Our target is an N-alpha-acetyltransferase from unclassified Candidatus Methanoperedenaceae.

The target sequence: MEIEKEAFSEHNPYLYMQFYESNADTFLVASYRGNILGFVVGLQLSDLGKIFSISVRKGYRGMGIGGMLLESLIRIFHEMGLSGVCLEVRESNYRARRFYERHGFIQIGLRQNYYNDGENALLMGRIL

The starting nanobody, numbered sequentially along the chain: QVQLQESGGGLVQAGDSLRLSCTTSGSTIRAALMGWFRQAPGEEREFGASIYGATNTNYADSVKGRFTISRDNAKNTVYLQMNSLKAEDTAVYYCAAIFRPVSNRNEFELYWGQGTQVTVSS

Structure prediction before any mutation:
């Protein structure tokens, strides 16, 4: 999962609808007059929360929307009684790795050849 | 019902300092993402600075090191301290807030103030 990847750029409303219907409590959105500025999608995997996707619209990146969404979702996971939060990020995605580190995530593993192009995923986690 | 009111704009000379304030009514800023944007004549609105919580601040490269955002939750007010002002800082400065209008919803909404003019003469 990449931080600030293009929100809505892929125009896949079926995927968003599917996640919303299955995970409405852990799907957070920031908007302005019906226009979505950013979102975060969380999943519950047993006793862990997982950050599946977080995205902020071009033009609104760098102003802290992503951080607000992430911390709000983490708070929801804590209120659900989950023990931790995890995510995967491309090993080469230095910006996303620093973003998650600033929000209390640490490296907890590596998944070799995780992405379609063969790149490794860094597994990051935060105890709740 | 949520209203943001900016104050503190005006005419200053290059090198001067100026402090903008944005007072919020109709909601608390405690759990909000608060920020400042600016718009020069004929240009698009651009991000300046933002603050979420106590320590989560962000600055545009053009103002980093010169501008400082801060908040006073008791006064429901966010501040922008602008030091070493330059002519290119001339703009209308807008306060922005993102918070949840209904606490049991997973939606956050963006609200704007009316803007305050800052003019830096050289």
């Amino acid at each position: 999962m990449e931080i600030e990847k293009e929100a809505f750029s892929e125009h896949n409303p079926y995927l968003y609808m599917q996640f919303y219907e299955s995970n409405a409590d852990t799907f957070l959105v920031a908007s302005y007059r019906g226009n979505i500025l950013g979102f975060v999608v969380g999943l519950q995997l047993s006793d862990l929360g997982k950050i599946f996707s977080i995205s902020v619209r071009k033009g609104y990146r760098g102003m802290g929307i992503g951080g607000m969404l992430l911390e709000s979702l983490i708070r929801i996971f804590h209120e659900m009684g989950l023990s931790g939060v995890c995510l995967e990020v491309r090993e080469s995605n230095y910006r996303a790795r620093r973003f998650y580190e600033r929000h209390g995530f640490i490296q907890i593993g590596l998944r070799q050849n995780y992405y379609n192009d063969g790149e490794n995923a860094l597994l990051m986690g935060r105890i709740l | 019902q949520v209203q943001l009111q900016e104050s503190g704009g005006g005419l200053v000379q290059a090198g001067d300092s100026l402090r903008l304030s944005c007072t919020t009514s109709g909601s608390t800023i405690r759990a909000a993402l608060m920020g400042w944007f600016r718009q020069a004549p004929g240009e698009e609105r651009e991000f300046g600075a933002s603050i979420y919580g106590a320590t989560n601040t962000n600055y545009a490269d053009s103002v980093k090191g010169r501008f400082t955002i801060s908040r006073d939750n008791a006064k429901n007010t966010v501040y922008l301290q602008m030091n070493s002002l330059k002519a290119e800082d001339t703009a209308v400065y807008y306060c922005a807030a993102i918070f949840r209008p209904v606490s049991n919803r997973n939606e956050f909404e963006l609200y704007w103030g009316q803007g305050t003019q800052v003019t830096v003469s050289s």

Every structure here is computed, and every verdict on binding comes from a prediction about the interface rather than a measurement.

## Asn58 to Tyr

We begin in the binder's CDR2, where Asn58 rests against Met63 in a target loop. After the replacement of Asn58 with Tyr, the binder is predicted to bind more tightly.

The tyrosine keeps Met63 and also reaches the neighboring Gly64. Glycine leaves its backbone exposed, and a flat ring can probably cover that surface better than a short amide can. This design becomes the incumbent, the best so far and the basis for the next replacement.

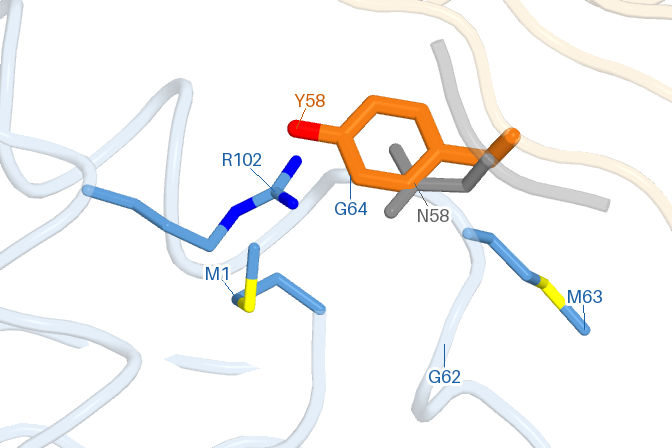
Asn58 to Tyr, with the old side chain in gray, the new one in orange, and target residues, including Gly62, Met63, Gly64 and Arg102, in blue. Each close-up shows one of several predicted models, with close polar atoms joined by dashes; some don't hold up in repeat predictions, and the text doesn't count them.

## Leu110 to Phe

Now we move to CDR3 and change Leu110 to Phe. The leucine pairs its backbone with that of target Ser31, while its side chain lies against target Tyr32 and Leu37. Against the incumbent, the variant comes off worse in predicted binding.

Phenylalanine keeps all those partners, and binder Trp112 even gains a hydrogen bond to target Tyr32, so the contacts don't explain the loss. Perhaps a rigid ring fits less comfortably here than leucine does. We keep Leu110.

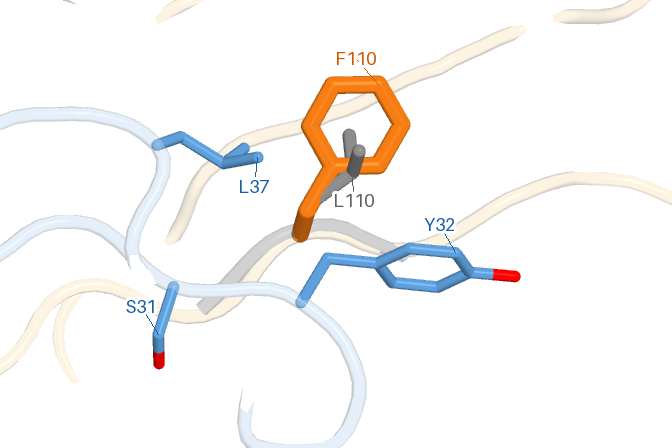
Leu110 to Phe, shown with target Ser31, Tyr32 and Leu37.

## Leu110 to His

At the same position we try Leu110 to His, again giving up the leucine that touches target Tyr32 and Leu37. This variant's computed affinity falls far below the incumbent's.

The complex has no reliable predicted arrangement, so we cannot describe new contacts. Both rings fare worse than leucine, and the polar one much worse. My inference is that this spot favors a nonpolar, aliphatic side chain. Leu110 stays.

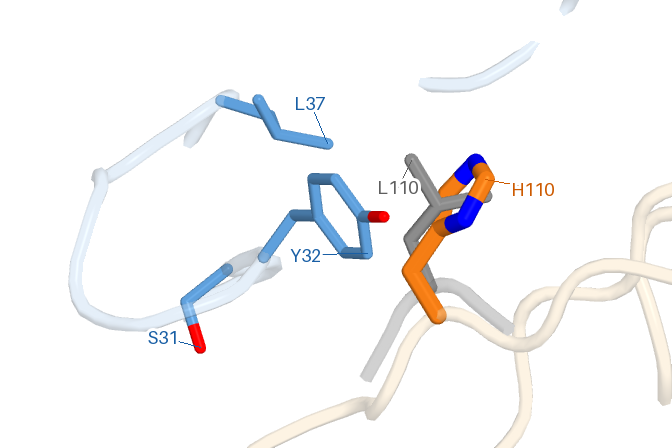
Leu110 to His, shown with target Ser31, Tyr32 and Leu37.

## Phe108 to Ile

Nearby in CDR3, we change Phe108 to Ile. The phenylalanine's backbone hydrogen-bonds to target Val29 and Ser31. Its ring sits between Leu28 and Ala30 on that strand and Met68, Leu69 and Ser72 on a target helix. The replacement renders the binder less potent, by prediction.

Isoleucine holds the backbone bonds but loses Leu28 and Met68. The whole binder shifts, with its Leu33 leaving target Gly64 and Ile65 for Glu71. The smaller side chain probably cannot fill the space between strand and helix, and we retain Phe108.

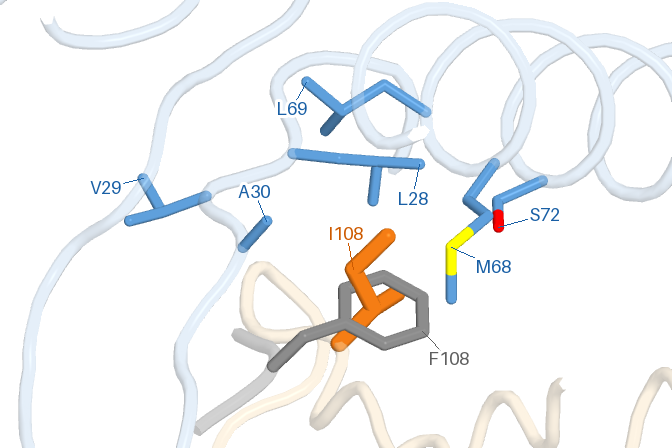
Phe108 to Ile, among target Leu28, Val29, Ala30, Met68, Leu69 and Ser72.

## Glu107 to Ile

Next door in CDR3, Glu107 only grazes target Val29. Changing Glu107 to Ile is expected to improve binding.

The isoleucine itself makes only faint contact, with Val29 and Ser31. Over in CDR2, the backbone of Thr57 gains a hydrogen bond to target Arg102, and Tyr58 settles against that arginine. Why the gain? Removing a charge beside a valine may help, and beta-branched residues suit strand-like backbones, but the contacts do not settle it. The new incumbent carries Tyr58 and Ile107.

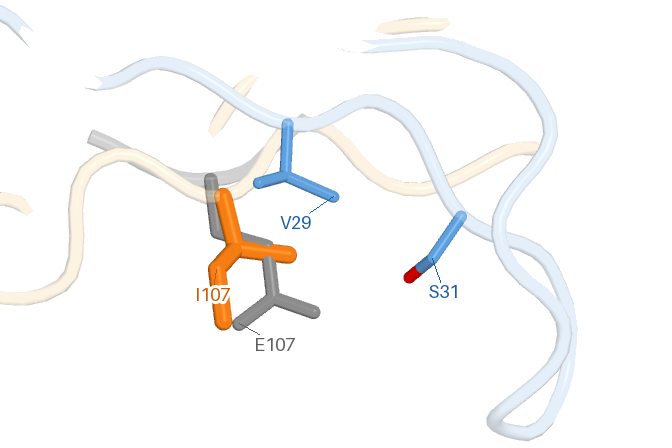
Glu107 to Ile, beside target Val29 and Ser31.

## Glu109 to Phe

The other glutamate in this stretch of CDR3 leans on target Ser31. After we change Glu109 to Phe, the binder is predicted to bind much as before.

The ring hardly reaches Ser31. The CDR2 contacts with target Arg102 disappear, as does the hydrogen bond from binder Asn106 to the backbone of target Asp25. That these can go without a clear cost suggests they are not decisive. We keep Glu109.

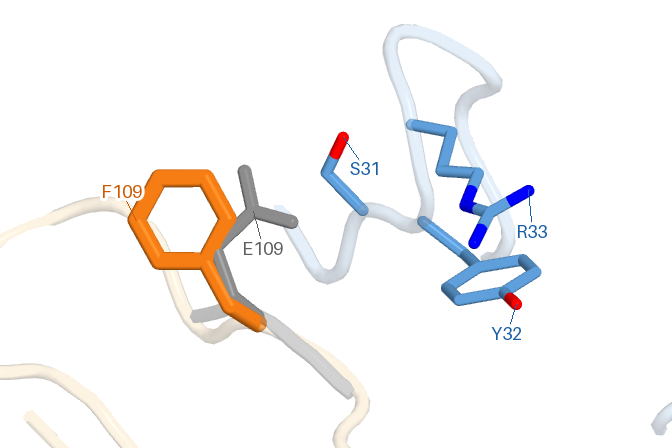
Glu109 to Phe, near target Ser31, Tyr32 and Arg33.

## Asn106 to Arg

Consider Asn106 to Arg, also in CDR3. The asparagine hydrogen-bonds to the backbone of target Ala24 and Asp25, touches Leu28, and pairs its own backbone with Val29. In predicted binding, variant and incumbent tie.

Arginine keeps Ala24, Leu28 and Val29, gives up Asp25, and stretches out to touch and hydrogen-bond with target Tyr20. Elsewhere, binder Leu33 loses target Met68, and binder Thr57 loses its bond to Arg102. Gains and losses plausibly cancel, and Asn106 remains.

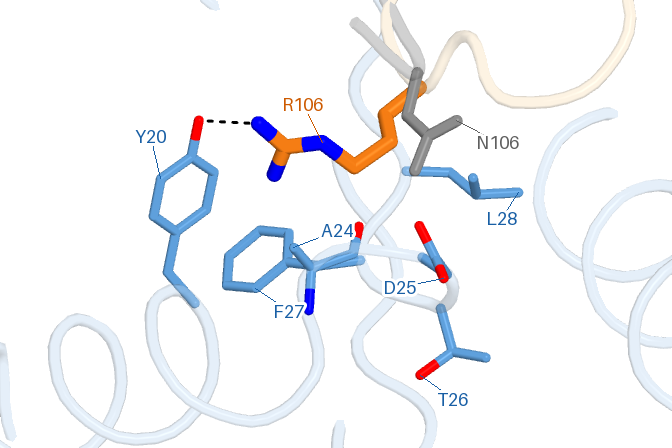
Asn106 to Arg, with target Tyr20 and the stretch from Ala24 to Leu28.

## Asn56 to Ser

Back in CDR2, we change Asn56 to Ser. The asparagine just brushes target His103. The computed affinity of this variant is on par with the incumbent's.

Serine finds no lasting partner on the target. The CDR2 contacts with Arg102 drop out again, along with the one between binder Leu33 and target Met68. Position 56 seems too peripheral for this replacement to matter, so the incumbent stands.

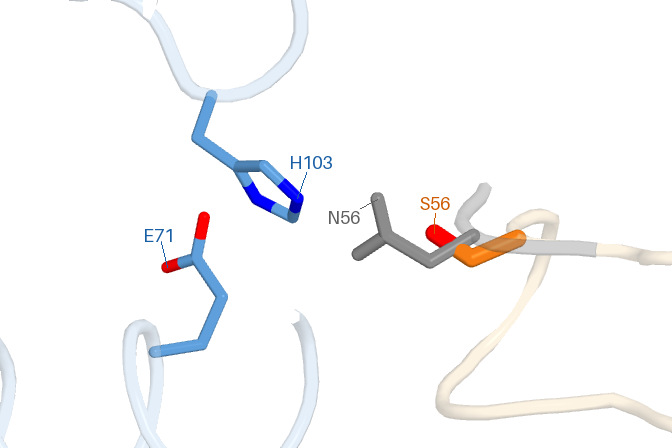
Asn56 to Ser, with target Glu71 and His103.

## Phe108 to Val

We return to the ring that bridges the target's strand and helix, and change Phe108 to Val. This is predicted to make the binder less potent.

Valine keeps the backbone bonds and touches target Leu28 and Ala30, but loses Met68, Leu69 and Ser72 on the helix. Again the binder shifts, pulling its Leu33 away from target Gly64, Ile65 and Met68. Taken with the isoleucine design, this suggests that backbone pairing alone cannot hold the binder in place, and that the ring's reach matters. Phe108 stays.

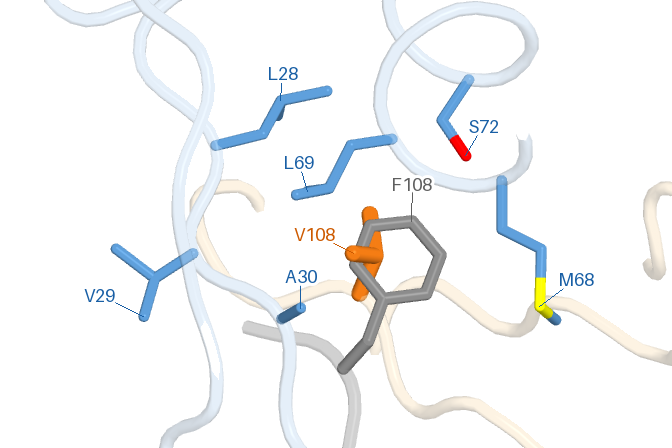
Phe108 to Val, among target Leu28, Val29, Ala30, Met68, Leu69 and Ser72.

## Ile107 to Phe

Our next replacement is Ile107 to Phe, where the isoleucine lightly touches target Val29 and Ser31. It is expected to leave binding as it is.

Phenylalanine makes firmer contact with Val29, while CDR2 loses its contacts with Arg102. Notice that phenylalanine matches isoleucine without being beta-branched. So the earlier gain over glutamate more likely reflects losing the charge or adding nonpolar surface than any particular shape. We continue with Ile107.

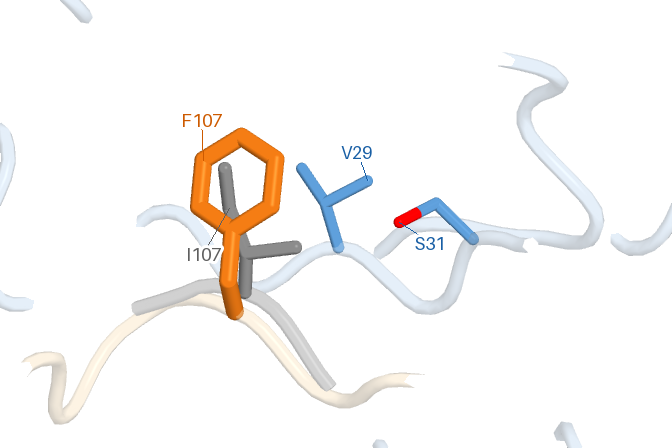
Ile107 to Phe, beside target Val29 and Ser31.

## Tyr58 to Trp

In the incumbent, binder Tyr58 lies across target Gly62, Met63, Gly64 and Arg102. After we change Tyr58 to Trp, the binder is predicted to bind about as tightly.

Tryptophan covers Met63, Gly64 and Arg102 but misses Gly62. Either aromatic seems to supply the flat face that suits this loop, and the extra bulk brings no evident benefit. Tyr58 is carried forward.

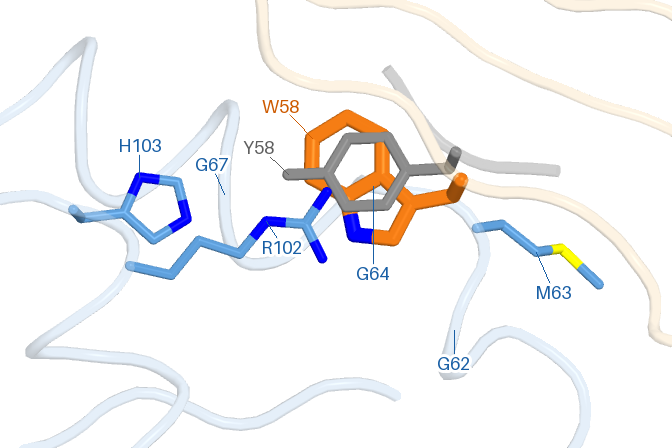
Tyr58 to Trp, with target residues including Gly62, Met63, Gly64 and Arg102.

## Asn106 to Val

Now take Asn106 to Val, which removes the amide that bonds to the backbone of target Ala24 and Asp25. Between variant and incumbent, the binding prediction is a draw.

Valine rests against Asp25 and Leu28 and preserves the backbone pairing with Val29. Asparagine, arginine and valine differ greatly, yet all keep that pairing and the Leu28 contact. Those shared features probably matter more than the side-chain hydrogen bonds. We leave Asn106 in place.

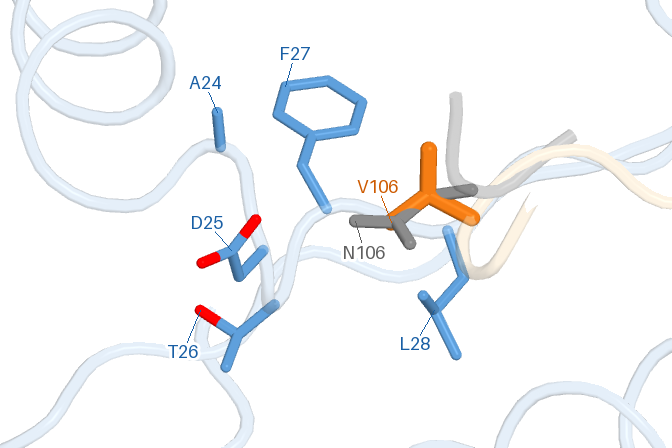
Asn106 to Val, along the target stretch from Ala24 to Leu28.

## Leu33 to His

In CDR1, we change Leu33 to His. The leucine nestles against target Gly64, Ile65 and Met68, at the start of the helix. The modelled affinity declines sharply relative to the incumbent.

Histidine still touches Gly64 and Met68 and adds a hydrogen bond to the backbone of Met63, but it loses Ile65. Binder Phe108 also loses target Ala30, and CDR2 lets go of Arg102. The new bond probably cannot repay the cost of burying a polar ring in such a greasy patch. We keep Leu33.

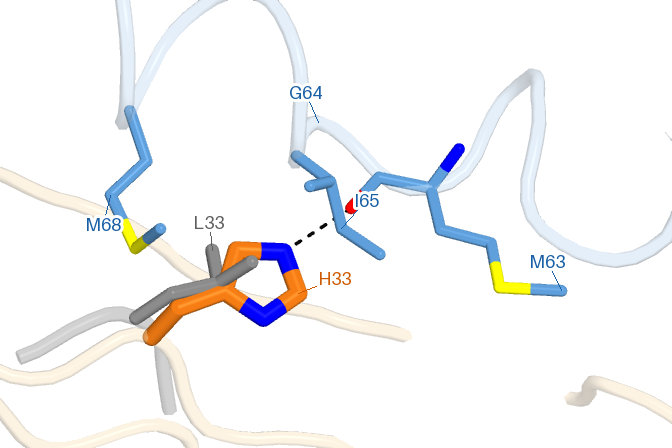
Leu33 to His, against target Met63, Gly64, Ile65 and Met68.

## Thr57 to Trp

Binder Thr57, in CDR2, meets the target only through a backbone hydrogen bond to Arg102. Changing Thr57 to Trp makes the binder neither more nor less potent in the prediction.

That bond survives, and the large ring adds no target contact. Presumably the side chain points away from the interface, where its size makes little difference. Thr57 remains.

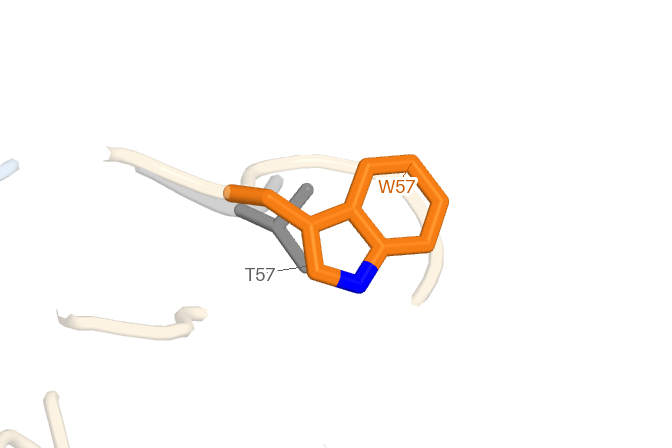
Thr57 to Trp, with no target residue near enough to be drawn.

## Ile98 to Phe

At the base of CDR3, Ile98 touches Ile65 and Met68 on the target helix. Changing Ile98 to Phe is expected to strengthen binding.

The ring keeps both partners and extends to Ala30 and Leu37 on the target's strands. Meanwhile, binder Phe108 gives up Ala30 and binder Leu110 gives up Leu37. So the new residue takes over some contacts from its neighbors, and probably fills the nonpolar space between helix and sheet more completely. It joins the incumbent.

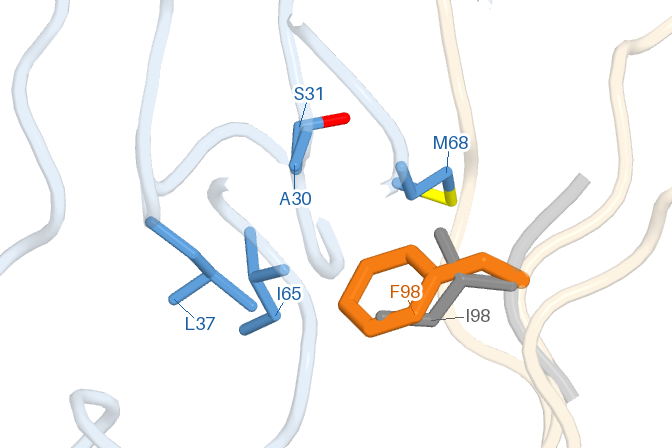
Ile98 to Phe, among target Ala30, Ser31, Leu37, Ile65 and Met68.

## What this target wants

The best design overall combines Asn58 to Tyr, Glu107 to Ile and Ile98 to Phe. Its interface is modelled with confidence, and it is predicted to bind far better than the starting nanobody.

Its sequence: QVQLQESGGGLVQAGDSLRLSCTTSGSTIRAALMGWFRQAPGEEREFGASIYGATNTYYADSVKGRFTISRDNAKNTVYLQMNSLKAEDTAVYYCAAFFRPVSNRNIFELYWGQGTQVTVSS

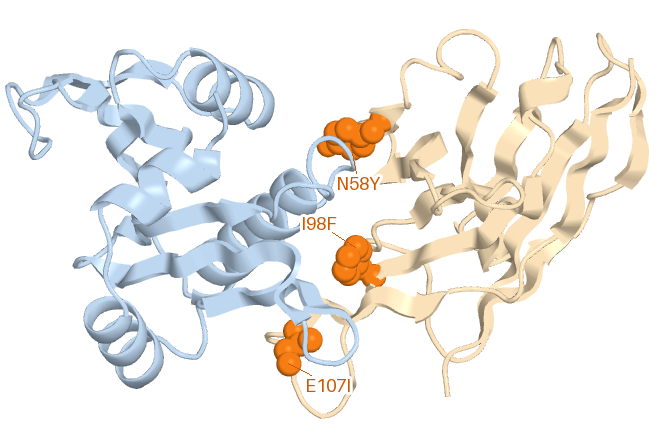
The whole final complex, with the target in pale blue, the binder in pale orange, and side chains that differ from the start as orange spheres.

The predictions favor a binder that pairs its backbone with a target strand and fills the nonpolar surface beside it. Binder positions 106, 108 and 110 provide the pairing, with target Val29 and Ser31. Phenylalanines at 98 and 108 bridge that sheet and the helix bearing Met68. Leucine is preferred at 33, against target Ile65 and Met68, and at 110, against target Tyr32.

Around this core, the predictions favor an aromatic at binder position 58, over target Met63 and Gly64, and a nonpolar residue over glutamate at 107. Binder Phe37, Phe47, Ser50, Tyr52 and Trp112 also touch the target, but go untested. The side chains at 56, 57, 106 and 109 tolerate the replacements tried.

What the predictions warn against is shrinking Phe108, putting a ring at 110, and above all placing polar histidine at 33 or 110. On this target, a snug nonpolar fit appears to count for more than an extra hydrogen bond.